# Tuning a minibinder against a Knr4/Smi1-like protein

The starting design was a helical minibinder of 75 residues, set against a Knr4/Smi1-like domain-containing protein from Bacillota.

Target sequence: MDINNLLPQIYIDLNKKGYTDLNNFISFDNINQNYLWFIDLIWLSHDEILKKESFHNINMIPFAYTNGGDYWCFDLNHKDCMPIVCCYHDGKAKYYAKTLEAALFRQILLFAVNEFTDSDITDKDSIEIGKQIICNWISKLRDYFPKEWISELNNIVNNKDYEEVSPGHFSIISKNKYDELIKKYIDFELLDKKFVWINGADDVTKFYY

Starting binder: MRLLLKLARKLDKIVVDNKASEDFNSDVIDQFVDAAAEIIADNPDITDETARTLKSLARLYAQVVKREIRKRKDS

Computed backbone of the complex, before any changes:
Amino acid sequence: MDINNLLPQIYIDLNKKGYTDLNNFISFDNINQNYLWFIDLIWLSHDEILKKESFHNINMIPFAYTNGGDYWCFDLNHKDCMPIVCCYHDGKAKYYAKTLEAALFRQILLFAVNEFTDSDITDKDSIEIGKQIICNWISKLRDYFPKEWISELNNIVNNKDYEEVSPGHFSIISKNKYDELIKKYIDFELLDKKFVWINGADDVTKFYY
Amino acid sequence: MRLLLKLARKLDKIVVDNKASEDFNSDVIDQFVDAAAEIIADNPDITDETARTLKSLARLYAQVVKREIRKRKDS
């Protein structure tokens, strides 16, 4: 199996630009760095992807870790699409998005709804830094996103208000807005459905060790 | 967001302060864990999701340090 021929074009393009190479990471909010970080997705190196033979044998290509150390994978077990799934240590997996583009858009929305503590309502520097990070994602991903996704991200960035998502907790967008955008744009019949990717916890060790 | 940036600044400083040292090693990772734990402890009313996000940032920085250590061993 030639893994390079199975990777989606967006991944190949991001990899060529160095966006998936952790060596290009400078800092969390450095918008001039080539590393393209996401809140719950840490890219594997290209060499690491090629070496995940146990996953390849079950028609999955891991390409990133979650914050908990589980794998984001391209699922090759579908005829007409290659959905993004999260493969957990307990042998269960969950459908996250229909395409890598949609997974990355979902990750941006997760960042935008991410709460910050109520230090004071006038902490505009943190909000503006968050919006500048979103602007950086727009500039680097606009060629891969539909116009309506870019329009929504621009609306988020240009909105001068921030949202109180619970008492004393604020975010760039509300939880209701986040749920609305997921429902409207992450149009995937399998979205958030769970399945078994490996039979039992005893088999999991060959994928993680 | 504000706590995430506060943590990021602490982690950046730890990397900078230790990267110039001949003693740059995996003990730096403990400093990242401690920084995240300190912010979480100082802000007991944050959500579990926010606490997980702060720990995720520390994990990213730990991967950066592990890669730098490997590079030094290979050169």

The binder's N-terminus and first helix lay against target F28, F111, F116, S126 and I129. Its third helix ran from target N114 past I39 and I42 to F25 and L22. All structures and binding effects here were computed, not measured. Each trial mutated the best design so far, called the reference.

## Trial 1: R59F

With R59F, the target was predicted to be held far more tightly. In helix 3, the arginine had rested on target I42, N67 and G68, hydrogen bonding to the N67 backbone. Phenylalanine gave up that bond but lay across I42, Y65, T66 and N67, suggesting that this patch favors a broad nonpolar face. The variant became the reference.

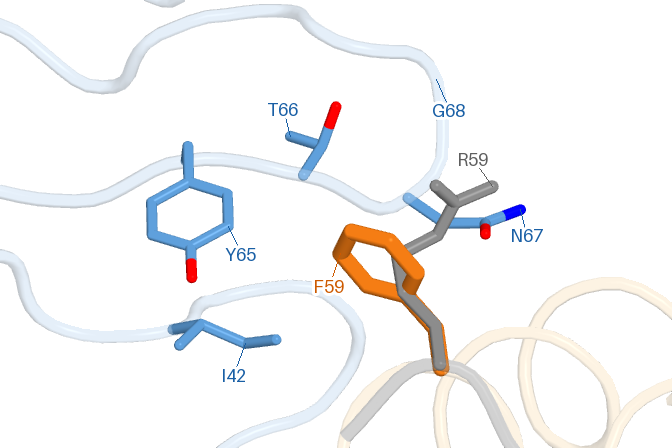
R59F beside target I42, Y65, T66 and N67, with the old side chain gray, the new one orange and target residues blue. Here and below, any dashes link polar atoms that lie close in one sampled model; the discussion ignores those that don't recur across predictions.

## Trial 2: L57N

The modelled interaction of the L57N variant lost much of the reference's strength. The leucine, in helix 3, had packed against target F28. With asparagine, no reliable binding pose emerged, plausibly because a polar amide is a poor cover for an aromatic ring.

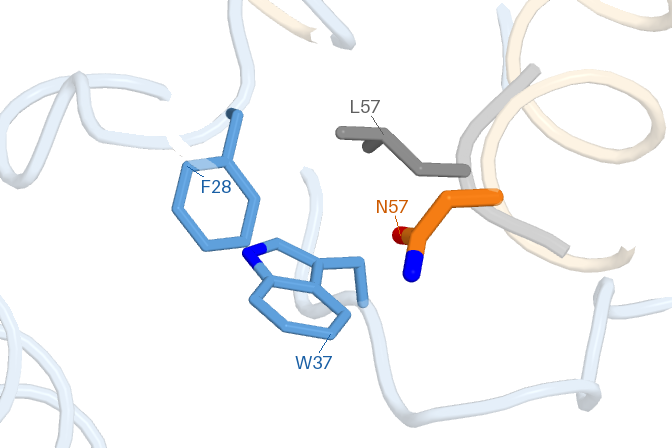
L57N near target F28 and W37, with the variant laid onto the earlier design's pose.

## Trial 3: D45G and T47S

This pair was predicted to leave affinity about unchanged. Both sit in the binder loop before helix 3, where position 45 had no lasting target contact in either form. S47 kept threonine's backbone hydrogen bond to target E115 and added another bond to it, without evident benefit. The reference stayed.

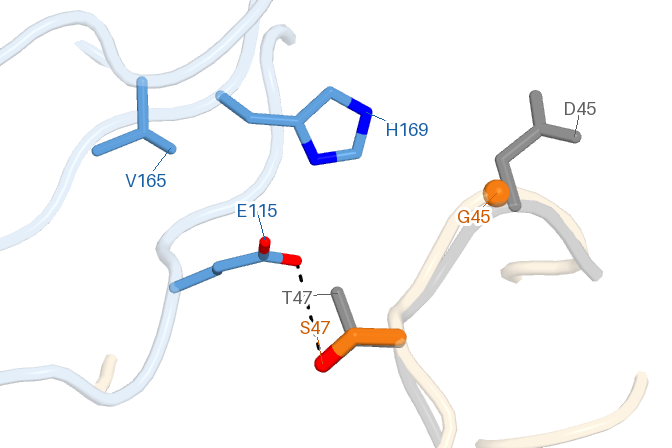
D45G and T47S with target E115, V165 and H169.

## Trial 4: L5R and Q63E

Together, L5R and Q63E tightened the predicted hold on the target. In helix 1, L5 had touched target F28, S126 and I129. Arginine left F28, reached D125 and hydrogen bonded to S126, a reasonable match for a long, positive side chain at an acidic edge. In helix 3, E63 reproduced glutamine's packing on target I42 and Y65 and its hydrogen bond to Y65.

Binder T53 also gained a hydrogen bond to target E115, while binder R9 lost its salt bridge to D29. Neither mutation was tested alone, so the credit is shared. Both joined R59F in the new reference.

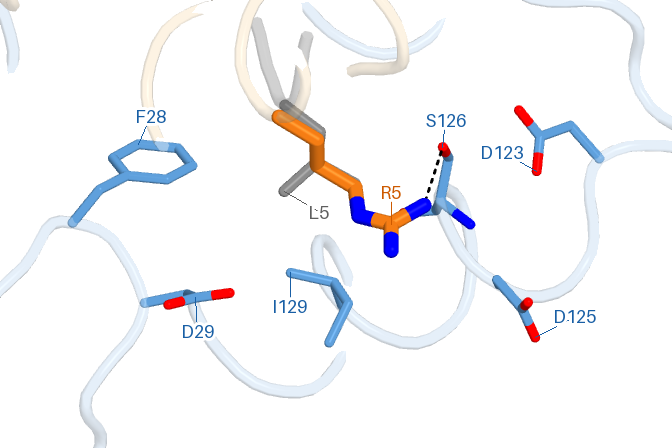
L5R among target F28, D125, S126 and I129.

## Trial 5: T53W

The T53W variant's computed interaction was weaker than the reference's. This helix 3 threonine had touched target I39 and hydrogen bonded to E115. Tryptophan traded the bond for packing on F111, N114 and F116, while binder M1 and R5 lost hydrogen bonds to target E115 and S126. The large ring may have unsettled the neighboring N-terminus.

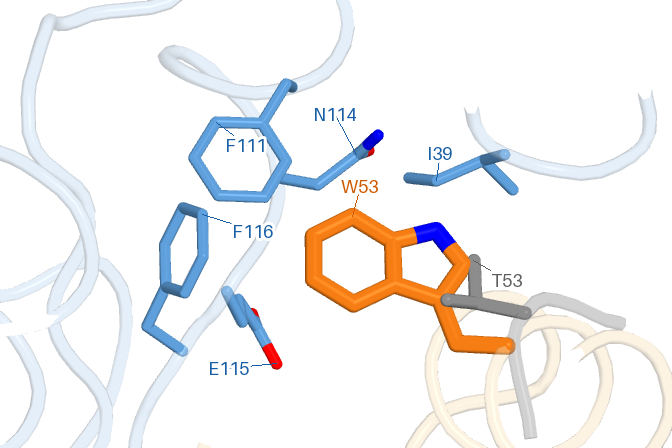
T53W with target I39, F111, N114, E115 and F116.

## Trial 6: T47S and K71E

This combination came out as affinity-lowering in the prediction. Loop residue 47, which had no stable contact in the current reference, gained a backbone hydrogen bond to target E115. Late in helix 3, K71 had only grazed target N23, whereas glutamate hydrogen bonded to it. These added contacts do not explain the decline.

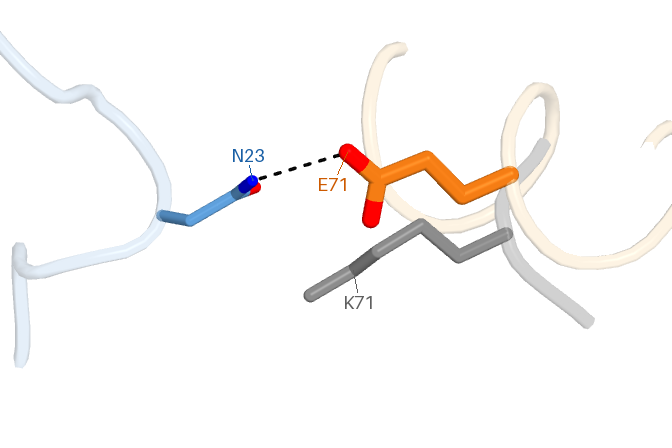
K71E beside target N23.

## Trial 7: M1L

With M1L, the target was expected to be held far more weakly. The binder's terminal methionine had nestled among target F28, F111, F116, S126, I129 and G130, its backbone hydrogen bonding to E115 and D118. Leucine retained only F111, F116 and G130. Methionine's flexible, unbranched chain probably fits this pocket in a way that branched leucine cannot.

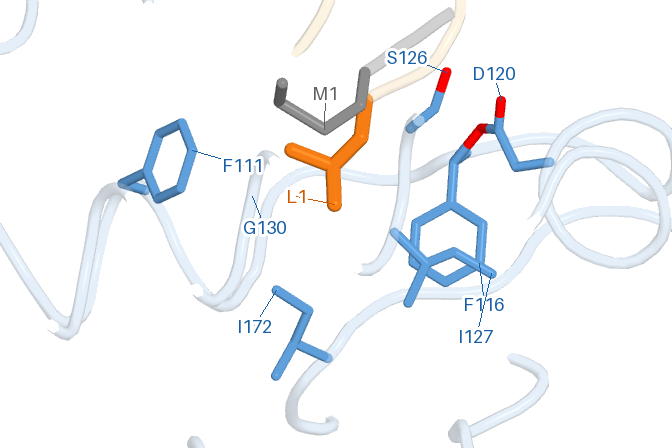
M1L with target F111, F116, S126 and G130.

## Trial 8: R5Y

R5Y cost the modelled interaction strength relative to the reference. Tyrosine packed on target F28 and I129, much as the original leucine had, but lost arginine's contact with D125 and hydrogen bond to S126. Reaching that polar edge seems more useful here than adding a ring.

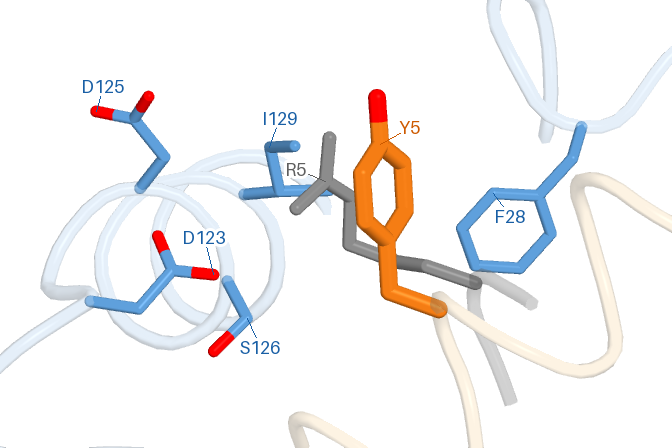
R5Y with target F28, D125, S126 and I129.

## Trial 9: V64L

V64L was predicted to lower affinity. In helix 3, valine and leucine both packed on target L22 and F25, so the extra carbon found no new partner. Binder T53 meanwhile lost its hydrogen bond to target E115. The larger side chain may have nudged the helix, though the contacts leave the cause uncertain.

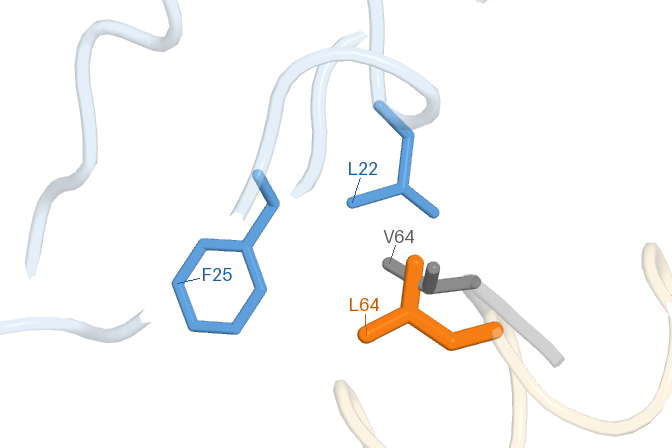
V64L against target L22 and F25.

## Trial 10: K55G

K55G greatly loosened the predicted hold. Lysine and glycine alike only skimmed target N67, yet binder M1, R5 and T53 each lost a hydrogen bond to the target. Glycine tends to destabilize helices, so one possible explanation is a less steady helix 3.

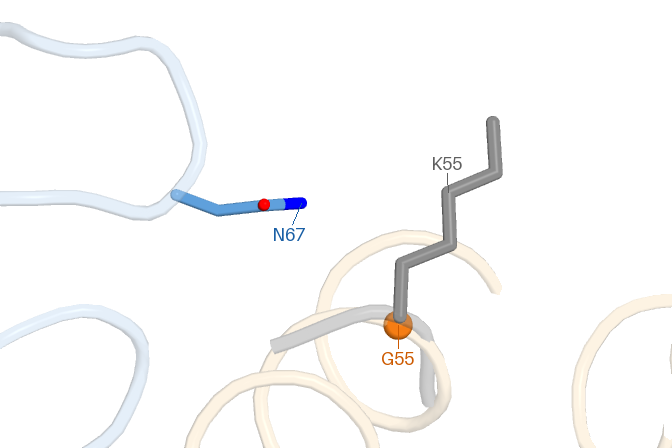
K55G near target N67.

## Trial 11: F59L and E63V

The computed interaction of this double variant fell far below the reference's. Binder F59 and E63, a helical turn apart, had jointly covered target I42 and Y65. The replacements removed both the aromatic ring and the group that hydrogen bonded to Y65, and no dependable pose was found. Either loss, or both, could be responsible.

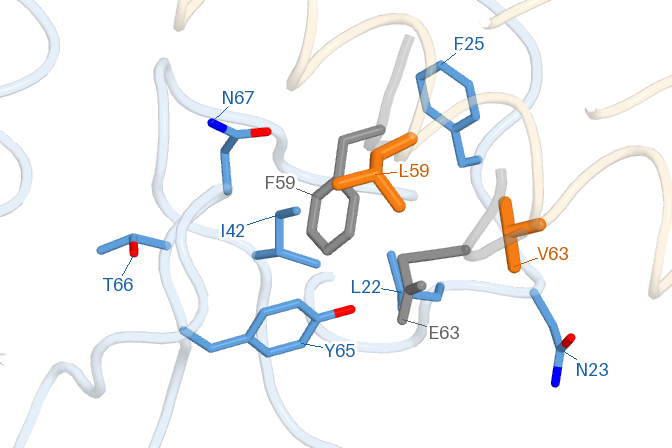
F59L and E63V with target I42, Y65, T66 and N67.

## Trial 12: L60Q and K71E

This pair was classed as strongly affinity-lowering in the model. L60, in the middle of helix 3, had packed on target F25 and I42. Glutamine kept those contacts and added hydrogen bonds to W37 and the backbone of F38 and I39, while position 71 still only brushed target N23. The new bonds may not have repaid the cost of burying an amide, but K71E could also have contributed.

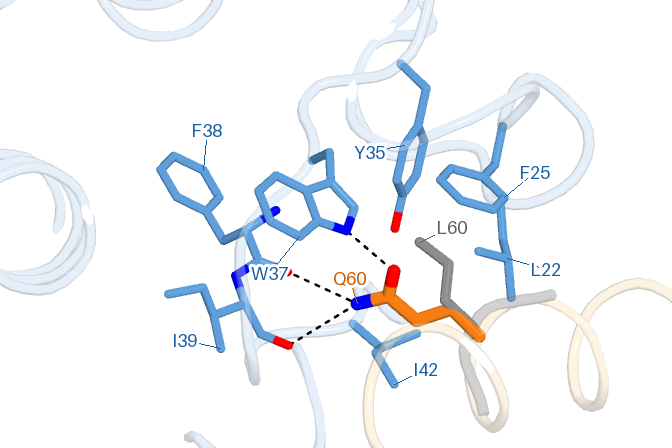
L60Q among target F25, W37, F38, I39 and I42.

## Trial 13: M1L and A51V

With these two mutations, the predicted hold was much weaker. L1 touched only target F111 and S126 and lacked methionine's backbone hydrogen bonds. Position 51, in helix 3, made no persistent target contact as alanine or valine. M1L alone had already caused a large drop, and A51V did not rescue it.

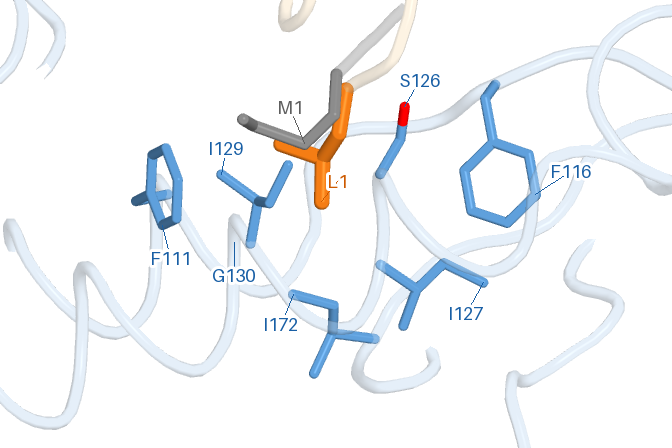
M1L with target F111, F116, S126 and I129.

## Trial 14: L60K

The L60K variant's modelled interaction lost a great deal of strength, and the binder could not be placed with confidence. Lysine would put a charge where leucine had met target F25 and I42. Alongside the glutamine result, this suggests that the site needs a nonpolar side chain.

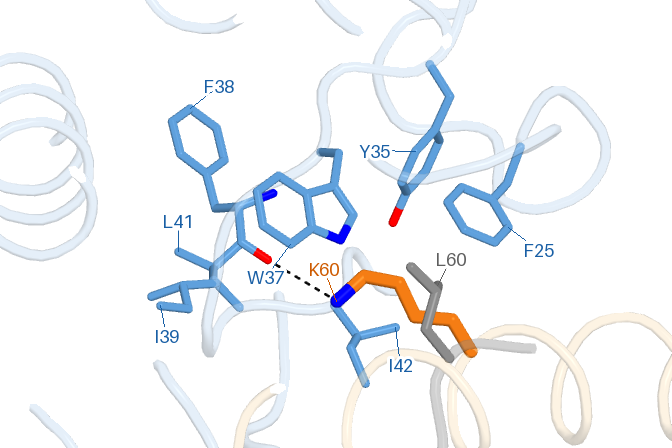
L60K with target F25, W37, I39 and I42.

## Trial 15: E63D

E63D was predicted to reduce affinity sharply. Aspartate, one carbon shorter, still hydrogen bonded to target Y65 but no longer reached I42. Binder F59 also lost contact with target T66, and binder Y61 lost its hydrogen bond to the F28 backbone. Since the charge was unchanged, length probably mattered, perhaps along with aspartate's poorer fit in helices.

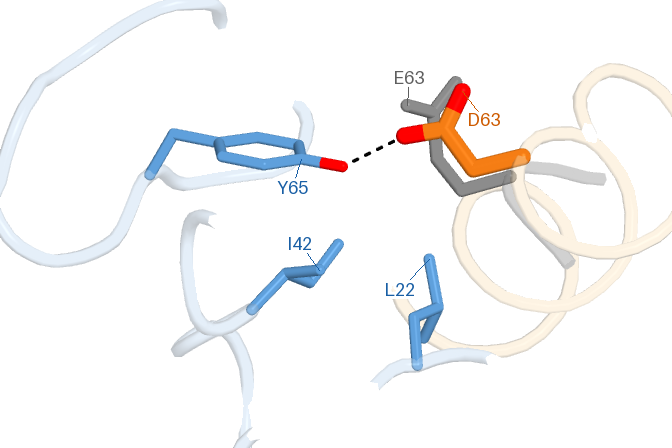
E63D with target L22, I42 and Y65.

## Trial 16: L3D and T53F

With L3D and T53F, the target was expected to be held more weakly. In helix 1, L3 had hardly touched target D118, and aspartate settled against T117. F53 packed on target W37, I39, F111 and N114 but lost threonine's bond to E115. Binder M1 and R5 shed the same hydrogen bonds as with T53W, again hinting at crowding, although the effect of L3D cannot be separated out.

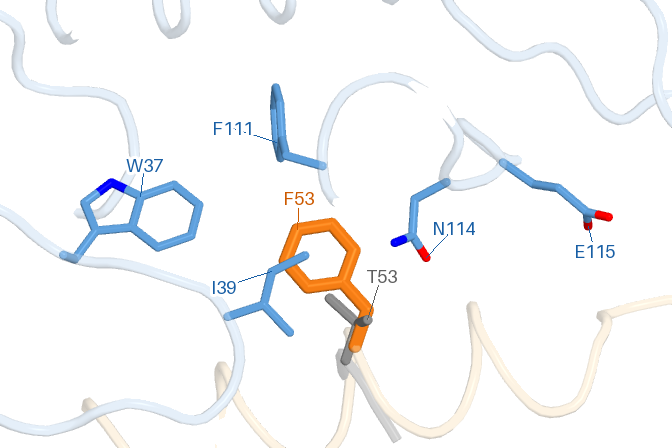
T53F with target W37, I39, F111, N114 and E115.

## The final design

The best design was the reference from trial 4, carrying L5R, R59F and Q63E. It was predicted to bind far better than the start, with a confidently modelled interface.

Final binder: MRLLRKLARKLDKIVVDNKASEDFNSDVIDQFVDAAAEIIADNPDITDETARTLKSLAFLYAEVVKREIRKRKDS

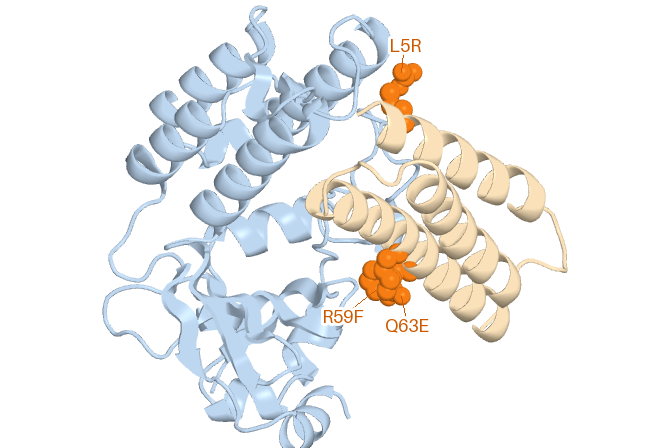
The final complex, with the target pale blue, the binder pale orange and side chains that differ from the start as orange spheres.

## What this target wants

The predictions favor a nonpolar core on the binder: methionine at position 1 in the pocket around target F111 and F116, leucine at 57 against F28, leucine at 60 on F25 and I42, and compact valine at 64 by L22. Phenylalanine at 59, over target I42 and Y65, gave the clearest predicted gain.

Around that core, they favor polar side chains of suitable reach: arginine at 5 toward target D125 and S126, a side chain as long as glutamate at 63 to span I42 and Y65, and small threonine at 53 beside E115. They disfavor polar residues at 57 and 60, leucine at 1, rings at 5 and 53, shortening at 63 and glycine at 55. Extra hydrogen bonds alone were no assurance of better predicted binding.